Our target is a peroxiredoxin family protein from Alteromonadaceae: MFNFKHAIVTTLMIFITACSSSGINKEQLLSASYSDVEAVNLKVGQQAPNFSLNNSANEKVSLTQILDKKHAMLVFYRGEWCPYCISNLESFESVLPELAKHNVQLVGISPDAVSTNKNTQRSFGQDYLFLSDSDLTVSQLFGIKRDEKIPHPAVFLIKQDGSIAWYHASKNIKVRPSGEQMLEVIKAKL

Our starting binder is a nanobody, numbered sequentially along its chain: DVQLVESGGGLVQAGGSLGLSCAASGTISQITRVGWYRQAPGKQREMVATSNLRGVLTYADSAKGRFTISRDNAKNTVYLQMNSLKPEDTAVYYCNYVLFNEDSPGEEYWGQGTQVTVSS

Structure prediction before any mutation:
């Protein structure tokens, strides 16, 4: 009869296959901003384009108004229908207290209509700000418009002085900085 | 290909109850929204109840407090429990699935509908 003690130890060591962090390691994340989207022409240190979009209550909100109070983390996503987008937005829930400590407003921007964002806002709570870019005008200003219906996924970290501190834009819809990764960026770049 | 089969429609007296179900079959990718819509004769199709990817429920004002949407993901089935039925609830009821599509907003699928008739 074989000794099962060795099998138990071997099983515990297999947990080394724990999933890696989304294909973005911390050193790569902090070394430089990233884009494989050719139309992104914005640079770190540059003033971000201003814009005005409707929130989930159908009220106009401008980037300038946000920056009067907080740094802005702009999270461009494809819509509430996108599981990768929703999973990424969910990853910020555990770091919301730390975002508040660093004076960062999380801003979700998508082509979703105001009525859709009403549901999204209710689901994620008041610490998120959801803005409707239904015609993709703001996505185009940031160089991340993919087509007439959806943007590329992207994150822009903007200081209160309006300068871009960091960004990530990807043609790969599955590659998105997690909430924990963005917290590390915020600590390093703000 | 996805097929949606509604069942549970029929004739019921005012104040009664009726349960609708919609079974989805075929190649079912990730479901991002499910819902029930209805169309009375001479009227536009209207939303009755929906459930989105995070499970947020939305009801038409006419359905709130009387109707309940639910889903069984293991059976790829969505339900509508209708209580305290009124003659104005008479309509063809349609289920709607929205499936994830990597390259565009999701693909919509509709059932053929099931008749609900509420007699006074």
């Amino acid at each position: 009869m074989f000794n099962f003690k060795h099998a138990i130890v071997t099983t515990l060591m297999i947990f080394i296959t724990a999933c890696s962090s989304s294909g973005i390691n911390k050193e790569q994340l902090l070394s430089a901003s990233y884009s494989d989207v050719e139309a992104v022409n914005l640079k770190v240190g540059q003033q971000a384009p201003n814009f005005s979009l409707n929130n989930s209550a159908n009220e106009k909100v401008s980037l300038t108004q946000i920056l009067d109070k907080k740094h802005a983390m702009l999270v461009f996503y494809r819509g509430e229908w996108c599981p990768y987008c929703i999973s990424n937005l969910e990853s910020f829930e555990s770091v919301l207290p730390e975002l508040a400590k660093h004076n960062v407003q999380l801003v979700g921007i998508s082509p979703d209509a105001v009525s859709t964002n009403k549901n999204t806002q209710r689901s994620f709570g008041q610490d998120y700000l959801f803005l409707s870019d239904s015609d993709l005008t703001v996505s185009q200003l940031f160089g991340i418009k993919r087509d007439e219906k959806i943007p590329h996924p992207a994150v822009f970290l903007i200081k209160q002085d309006g300068s871009i501190a960091w960004y990530h834009a990807s043609k790969n819809i599955k590659v998105r900085p997690s909430g924990e990764q963005m917290l590390e960026v915020i600590k390093a770049k703000l | 290909d996805v097929q949606l089969v509604e069942s549970g429609g029929g004739l019921v007296q005012a104040g009664g109850s009726l349960g609708l179900s919609c079974a989805a079959s075929g190649t079912i990718s990730q479901i991002t929204r499910v819902g029930w819509y209805r169309q009375a004769p001479g009227k536009q199709r209207e939303m009755v109840a929906t459930s989105n990817l995070r499970g947020v429920l939305t009801y038409a004002d006419s359905a709130k407090g009387r109707f309940t949407i639910s889903r069984d993901n293991a059976k790829n089935t969505v339900y509508l429990q209708m209580n305290s039925l009124k003659p104005e609830d008479t309509a063809v009821y349609y289920c709607n699935y929205v499936l994830f599509n990597e390259d565009s907003p999701g693909e919509e699928y509709w059932g053929q509908g099931t008749q609900v008739t509420v007699s006074s």

Every structure here, and every verdict on binding, is computed rather than measured.

We begin with Thr32Phe + Pro105Leu, after which the binder is predicted to hold the target far more loosely than the starting design, our running best. Originally, binder Thr32 in CDR1 and Pro105 in CDR3 both rest against target Trp81, and the proline also meets target Lys149 and Ile150. The candidate cannot be placed reliably, so we have no new contacts to read. Larger side chains may crowd the tryptophan, or CDR3 may miss the proline's rigidity.

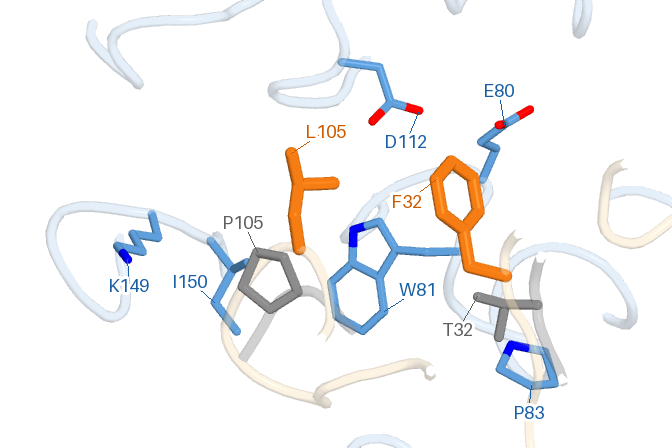
Thr32Phe + Pro105Leu is laid onto the earlier pose near target Trp81, Lys149 and Ile150, with old side chains gray, new ones orange and target residues blue. These views use one predicted model apiece and draw its polar contacts as dashes; the text goes by what most predictions agree on, which may be fewer bonds.

For Ser104Tyr + Pro105Phe, predicted affinity is lower than that of the running best. Binder Ser104 only grazes target Trp81, whereas the tyrosine leans on target Lys149. The phenylalanine keeps the proline's partners, and binder Thr32 gains a hydrogen bond to the backbone of target Trp81. These contacts don't explain the loss, though two adjacent aromatic rings might strain the loop.

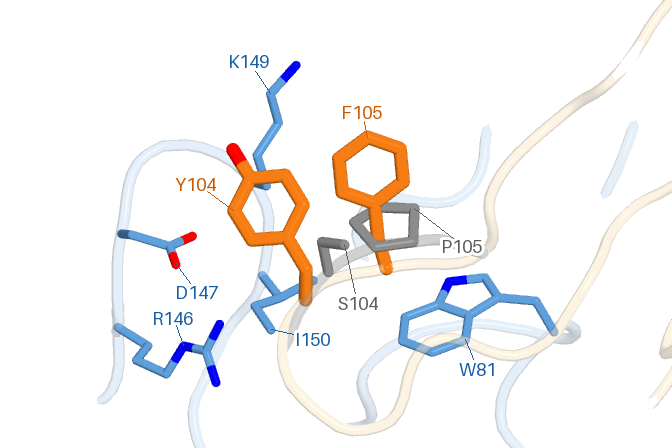
Ser104Tyr + Pro105Phe is shown beside target Trp81, Lys149 and Ile150.

In this binder, Leu53Ile is expected to leave binding essentially unaltered. Position 53 lies in CDR2, where leucine and isoleucine both sit against Pro83 and Ile86 on a target helix. That nonpolar patch seems indifferent to where the side chain branches, and the running best keeps its leucine.

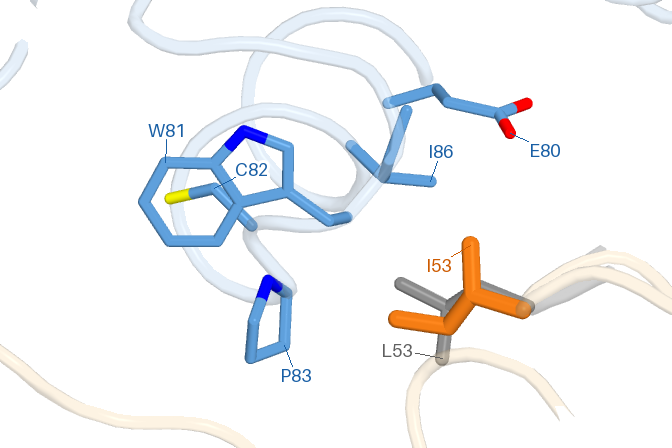
Leu53Ile is shown beside target Pro83 and Ile86.

Next comes Arg54Phe + Ser104Asn, which is modelled as a far looser binder than the running best. Look at what binder Arg54 does from CDR2. It forms salt bridges with target Glu90 and Glu93, hydrogen bonds to the side chain and backbone of target Ser123, and lies against target Ile86 and Phe124. Phenylalanine offers neither the charge nor the hydrogen bond donors. Since binder Ser104 makes little contact, the arginine is the likelier loss, but the candidate yields no trustworthy pose to check.

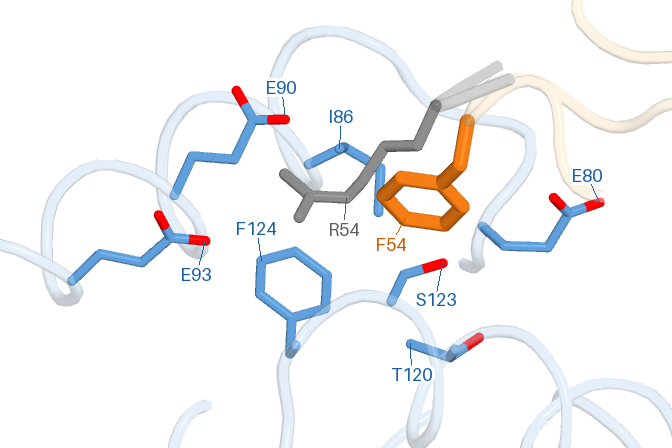
Arg54Phe is shown among target Ile86, Glu90, Glu93, Ser123 and Phe124.

After Thr58Asp, the binder is predicted to grip the target more tightly than the running best does. This CDR2 threonine merely brushes Asn119 and Arg122 on a target helix. Aspartate settles against that asparagine and hydrogen bonds to it, while the backbone of binder Leu57 gains a hydrogen bond to target Arg122. A carboxylate is a good acceptor for an amide, and the nearby positive charge probably suits it too. Asp58 is carried forward in the new running best.

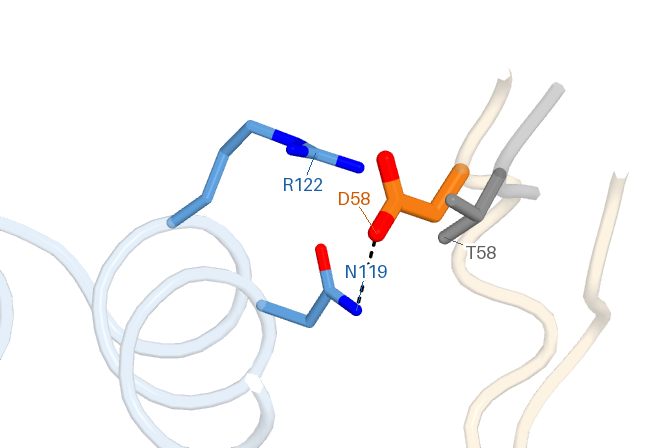
Thr58Asp is shown beside target Asn119 and Arg122.

With Arg54Phe + Ser104Leu, computed affinity is far lower than that of the running best. Again we remove the arginine that pairs with target Glu90 and Glu93, along with a serine that only skims target Trp81 and Arg146, and again no dependable pose emerges. Arg54Phe is common to both collapses, which strengthens our suspicion without isolating it.

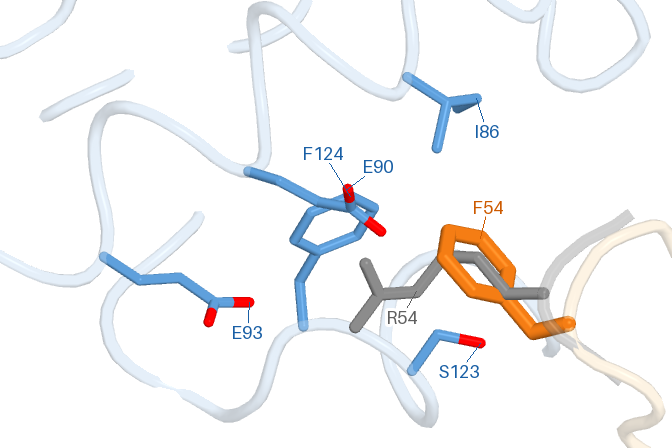
Arg54Phe is shown near target Glu90, Glu93 and Ser123.

The pair Asn52Tyr + Leu53Arg reduces predicted binding. In the running best, binder Asn52 is only just in touch with target Glu80 and Asn119; tyrosine lies against both and hydrogen bonds to the latter. Arginine at binder position 53 bonds to the backbone of target Trp81 and keeps target Pro83, but gives up target Ile86. Putting a charge on that nonpolar patch may cost more than the new bonds repay, although the tyrosine could also be responsible.

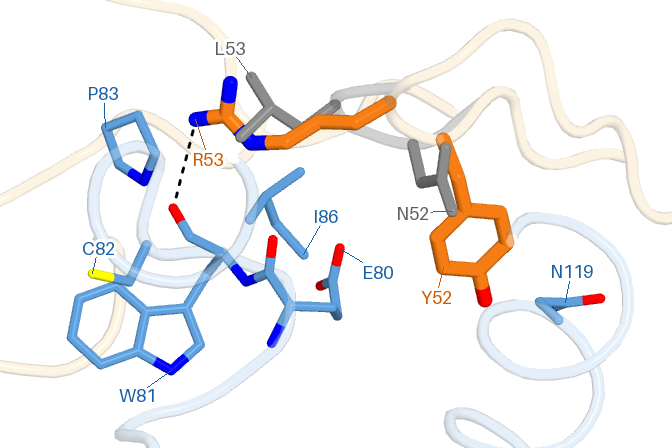
Asn52Tyr + Leu53Arg is shown with target Glu80, Trp81, Pro83, Ile86 and Asn119.

Now we evaluate Leu57Thr + Asp58Ile, and the result is predicted to be a looser binder than the running best. Isoleucine rests against target Asn119 and Arg122, but its side chain cannot make the aspartate's hydrogen bond. Binder position 57 loses its backbone bond to target Arg122 and has no stable contact left. Nearby, binder Arg54 loses a hydrogen bond to target Ser123, and binder Val56 comes away from target Asn119. The suggestion is that nonpolar contact cannot replace the hydrogen bonds along this helix.

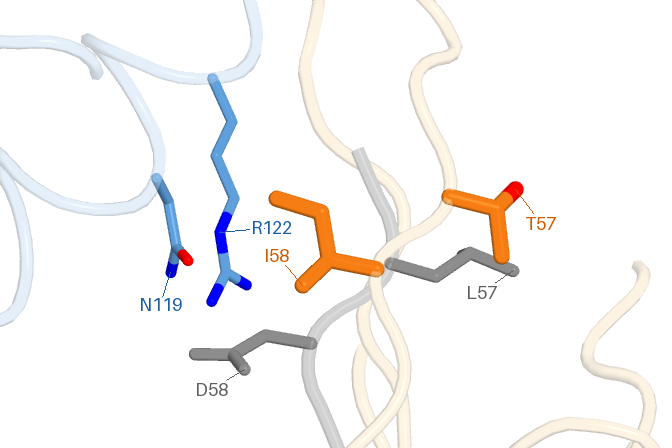
Leu57Thr + Asp58Ile is shown beside target Asn119 and Arg122.

After Leu53Ile, this time alongside Asp58, the binder is expected to hold on about as tightly as the running best does. Both side chains again cover target Pro83 and Ile86, consistent with their matching size and greasy character. Leucine stays.

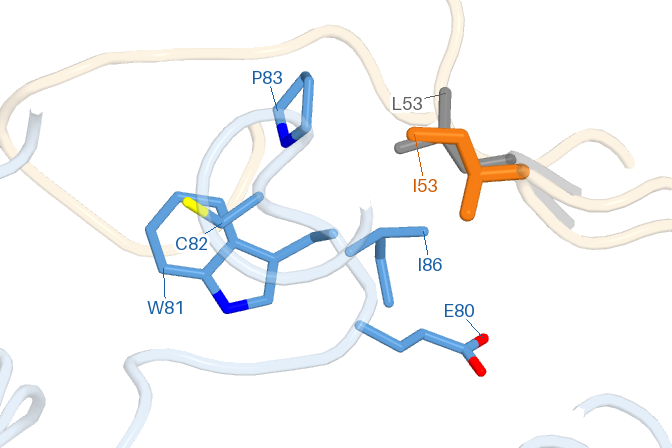
Leu53Ile is shown near target Trp81, Pro83 and Ile86.

For Ser104Met, modelled affinity is similar to that of the running best. The serine hardly reaches target Trp81 and Arg146, and the longer methionine adds only a glancing touch on target Ile150. It apparently finds no pocket in which to bury its extra nonpolar surface, and it is not kept.

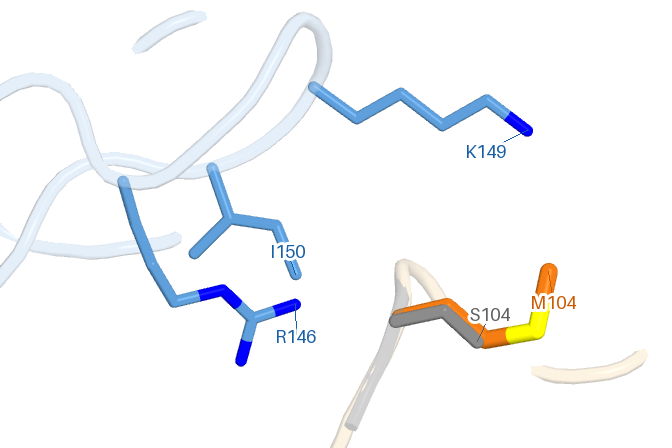
Ser104Met is shown beside target Arg146, Lys149 and Ile150.

On its own, Arg54Ser is predicted to reduce binding. Serine is short and uncharged, so the salt bridges to target Glu90 and Glu93 disappear, together with the hydrogen bond to target Ser123. Only faint contact with target Ile86 and Ser123 remains. Here we do isolate the binder's arginine, and its value probably comes from combining reach with a positive charge opposite two acids.

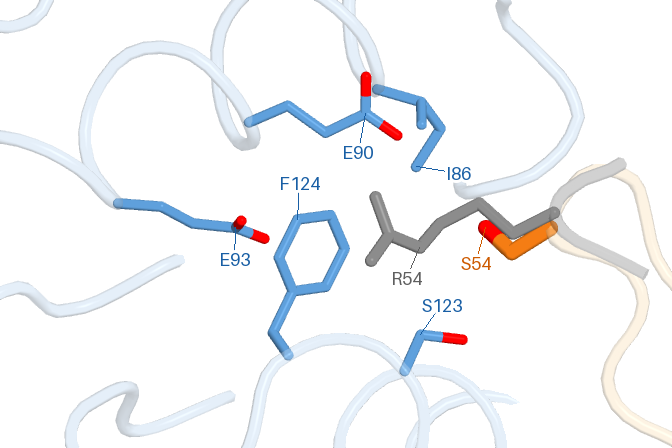
Arg54Ser is shown among target Ile86, Glu90, Glu93 and Ser123.

Our next candidate is Thr32Met + Glu102Asp, computed to be a far looser binder than the running best. Methionine keeps the threonine's contact with target Trp81 and extends to target Cys82 and Pro83. In CDR3, the shorter aspartate retains a hydrogen bond from its backbone to target Arg78 but no longer reaches target Ile173. Such modest changes don't readily explain so large a drop, and we cannot assign it to either substitution.

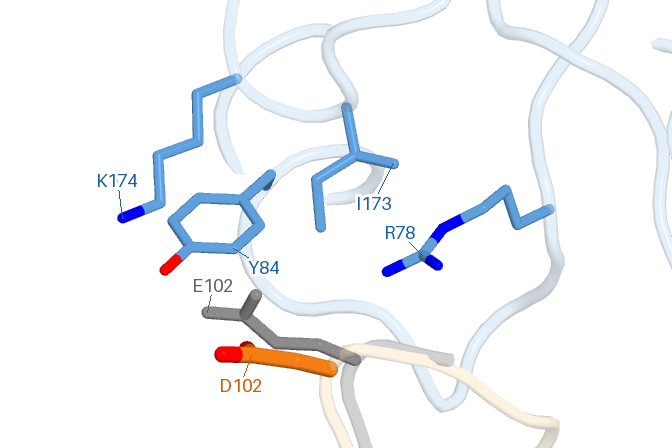
Glu102Asp is shown with target Arg78, Tyr84, Ile173 and Lys174.

After Leu53Phe + Ser104Gly, the binder is predicted to hold the target more tightly than the running best does. Phenylalanine leaves target Pro83, keeps Ile86, and spreads to target Glu80, Ser123 and Phe124. Glycine, like the serine, makes only light contact, though its flexibility may help CDR3 settle.

The neighbours rearrange as well. Binder Asn52 gains a hydrogen bond to target Ser123, and binder Val56 meets target Arg122. Meanwhile, binder Arg54 loses target Ile86 and its bond to the side chain of target Ser123, and binder Asp58 loses its bond to target Asn119. We cannot divide the credit, and both substitutions enter the running best.

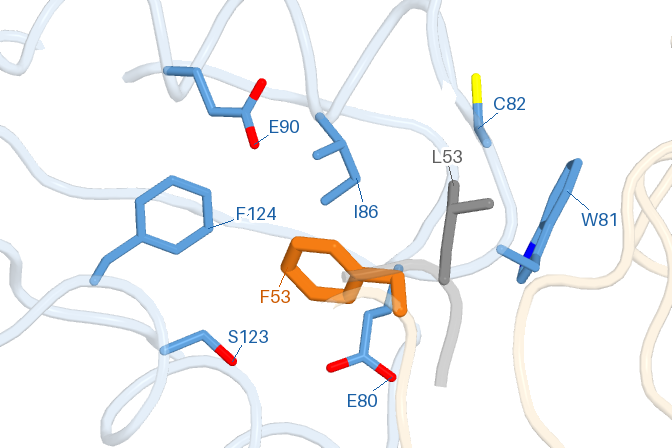
Leu53Phe is shown among target Glu80, Ile86, Ser123 and Phe124.

With Arg54Leu, predicted affinity is far lower than that of the running best. Leucine cannot pair with target Glu90 and Glu93 or bond to the backbone of target Ser123, and it scarcely meets target Ile86 and Glu90. Binder Asn52 also lets go of target Glu80 and Ser123. Contacts gained in CDR3, with target Ile173 and Trp81, do not compensate. The arginine seems to anchor its part of CDR2.

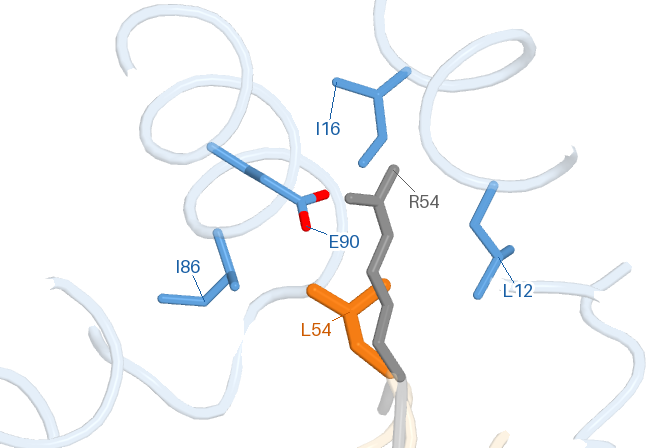
Arg54Leu is shown near target Ile86 and Glu90, with the old binder laid onto the new pose.

In this binder, Gln30Phe + Phe100Trp sharply reduces modelled binding. In CDR1, phenylalanine sits on target Pro83 as the glutamine does. In CDR3, tryptophan keeps target Trp81, Pro83 and Tyr84 and adds Cys82 and Ile173, but the backbone of binder Asn101 loses its hydrogen bond to target Arg78. Perhaps the bigger ring displaces the loop, although neither substitution is tested alone.

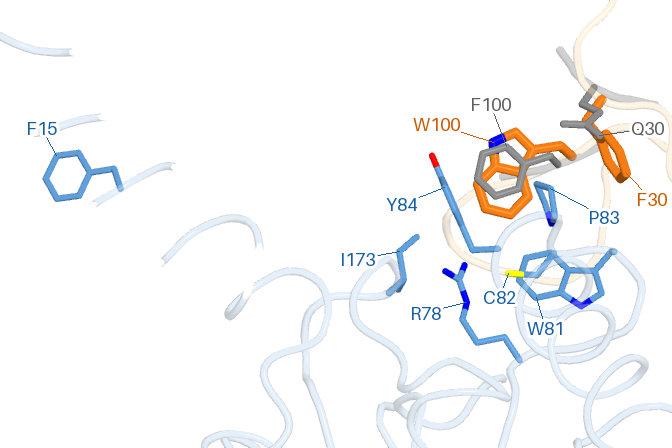
Gln30Phe + Phe100Trp is shown with target Arg78, Trp81, Pro83, Tyr84 and Ile173.

Consider Asp58His + Asp103Lys, which is predicted to give a far looser binder than the running best. Beforehand, binder Asp58 forms a salt bridge with target Lys118, and the backbone of binder Asp103 bonds to target Arg146. Afterwards there is no credible pose to inspect. Both acids face positive residues, so removing them, and placing a lysine near an arginine, plausibly spoils the charge match.

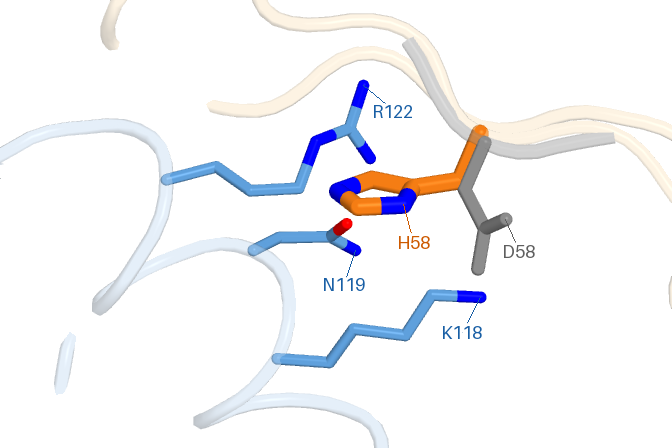
Asp58His is laid onto the earlier pose beside target Lys118, Asn119 and Arg122.

After Phe53Ile + Val56Thr, the binder is expected to hold the target more tightly than the running best does. Isoleucine trades the ring's wider contacts for target Pro83 and Ile86. Threonine, nearly the shape of valine, stays against target Asn119 and Arg122 and adds a hydrogen bond to target Ser123. Binder Arg54 regains target Ile86, and binder Asp58 recovers its bond to target Asn119. The new hydroxyl is an appealing explanation, but the smaller residue at binder position 53 may also make room for its neighbours. Both substitutions are kept.

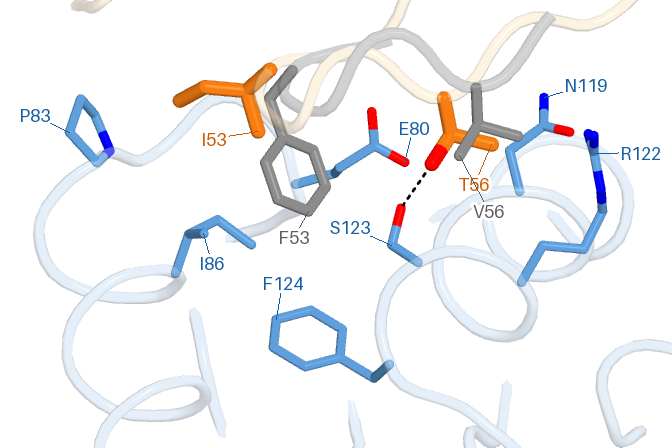
Phe53Ile + Val56Thr is shown with target Pro83, Ile86, Asn119, Arg122 and Ser123.

That candidate is the best overall. It differs from the start by Leu53Ile + Val56Thr + Thr58Asp + Ser104Gly, and it is predicted to bind far better, with a confidently modelled interface.

Here is its sequence: DVQLVESGGGLVQAGGSLGLSCAASGTISQITRVGWYRQAPGKQREMVATSNIRGTLDYADSAKGRFTISRDNAKNTVYLQMNSLKPEDTAVYYCNYVLFNEDGPGEEYWGQGTQVTVSS

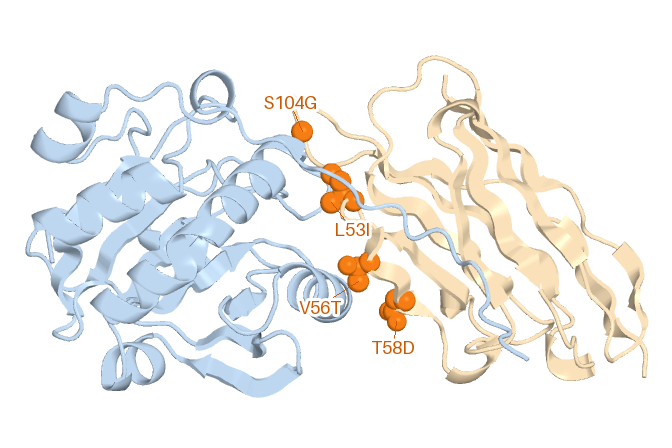
The whole final complex shows the target in pale blue, the binder in pale orange and the side chains that differ from the start as orange spheres.

So what does this target want? In the binder's CDR2, the predictions favor arginine at 54, facing target Glu90 and Glu93, and a hydrophobic residue at 53 against target Ile86. They favor aspartate at 58 beside target Lys118 and Asn119 and, together with Ile53, threonine at 56 bonding to target Ser123. Binder Asn52 and the backbone of Leu57 complete that polar network.

Elsewhere, the favored binder keeps Gln30, Thr32 and Phe100 around target Trp81 and Pro83, and Pro105 against target Lys149. Its CDR3 backbone bonds to target Arg78 and Arg146, with glycine at binder position 104, where methionine brings no predicted gain.

The predictions argue against replacing binder Arg54 and, less directly, against removing the acids that face the target's positive residues or adding bulk at binder positions 30, 32, 100 and 105, since those changes come only in pairs. They favor matched charges and well placed hydrogen bonds over simply touching more of the target.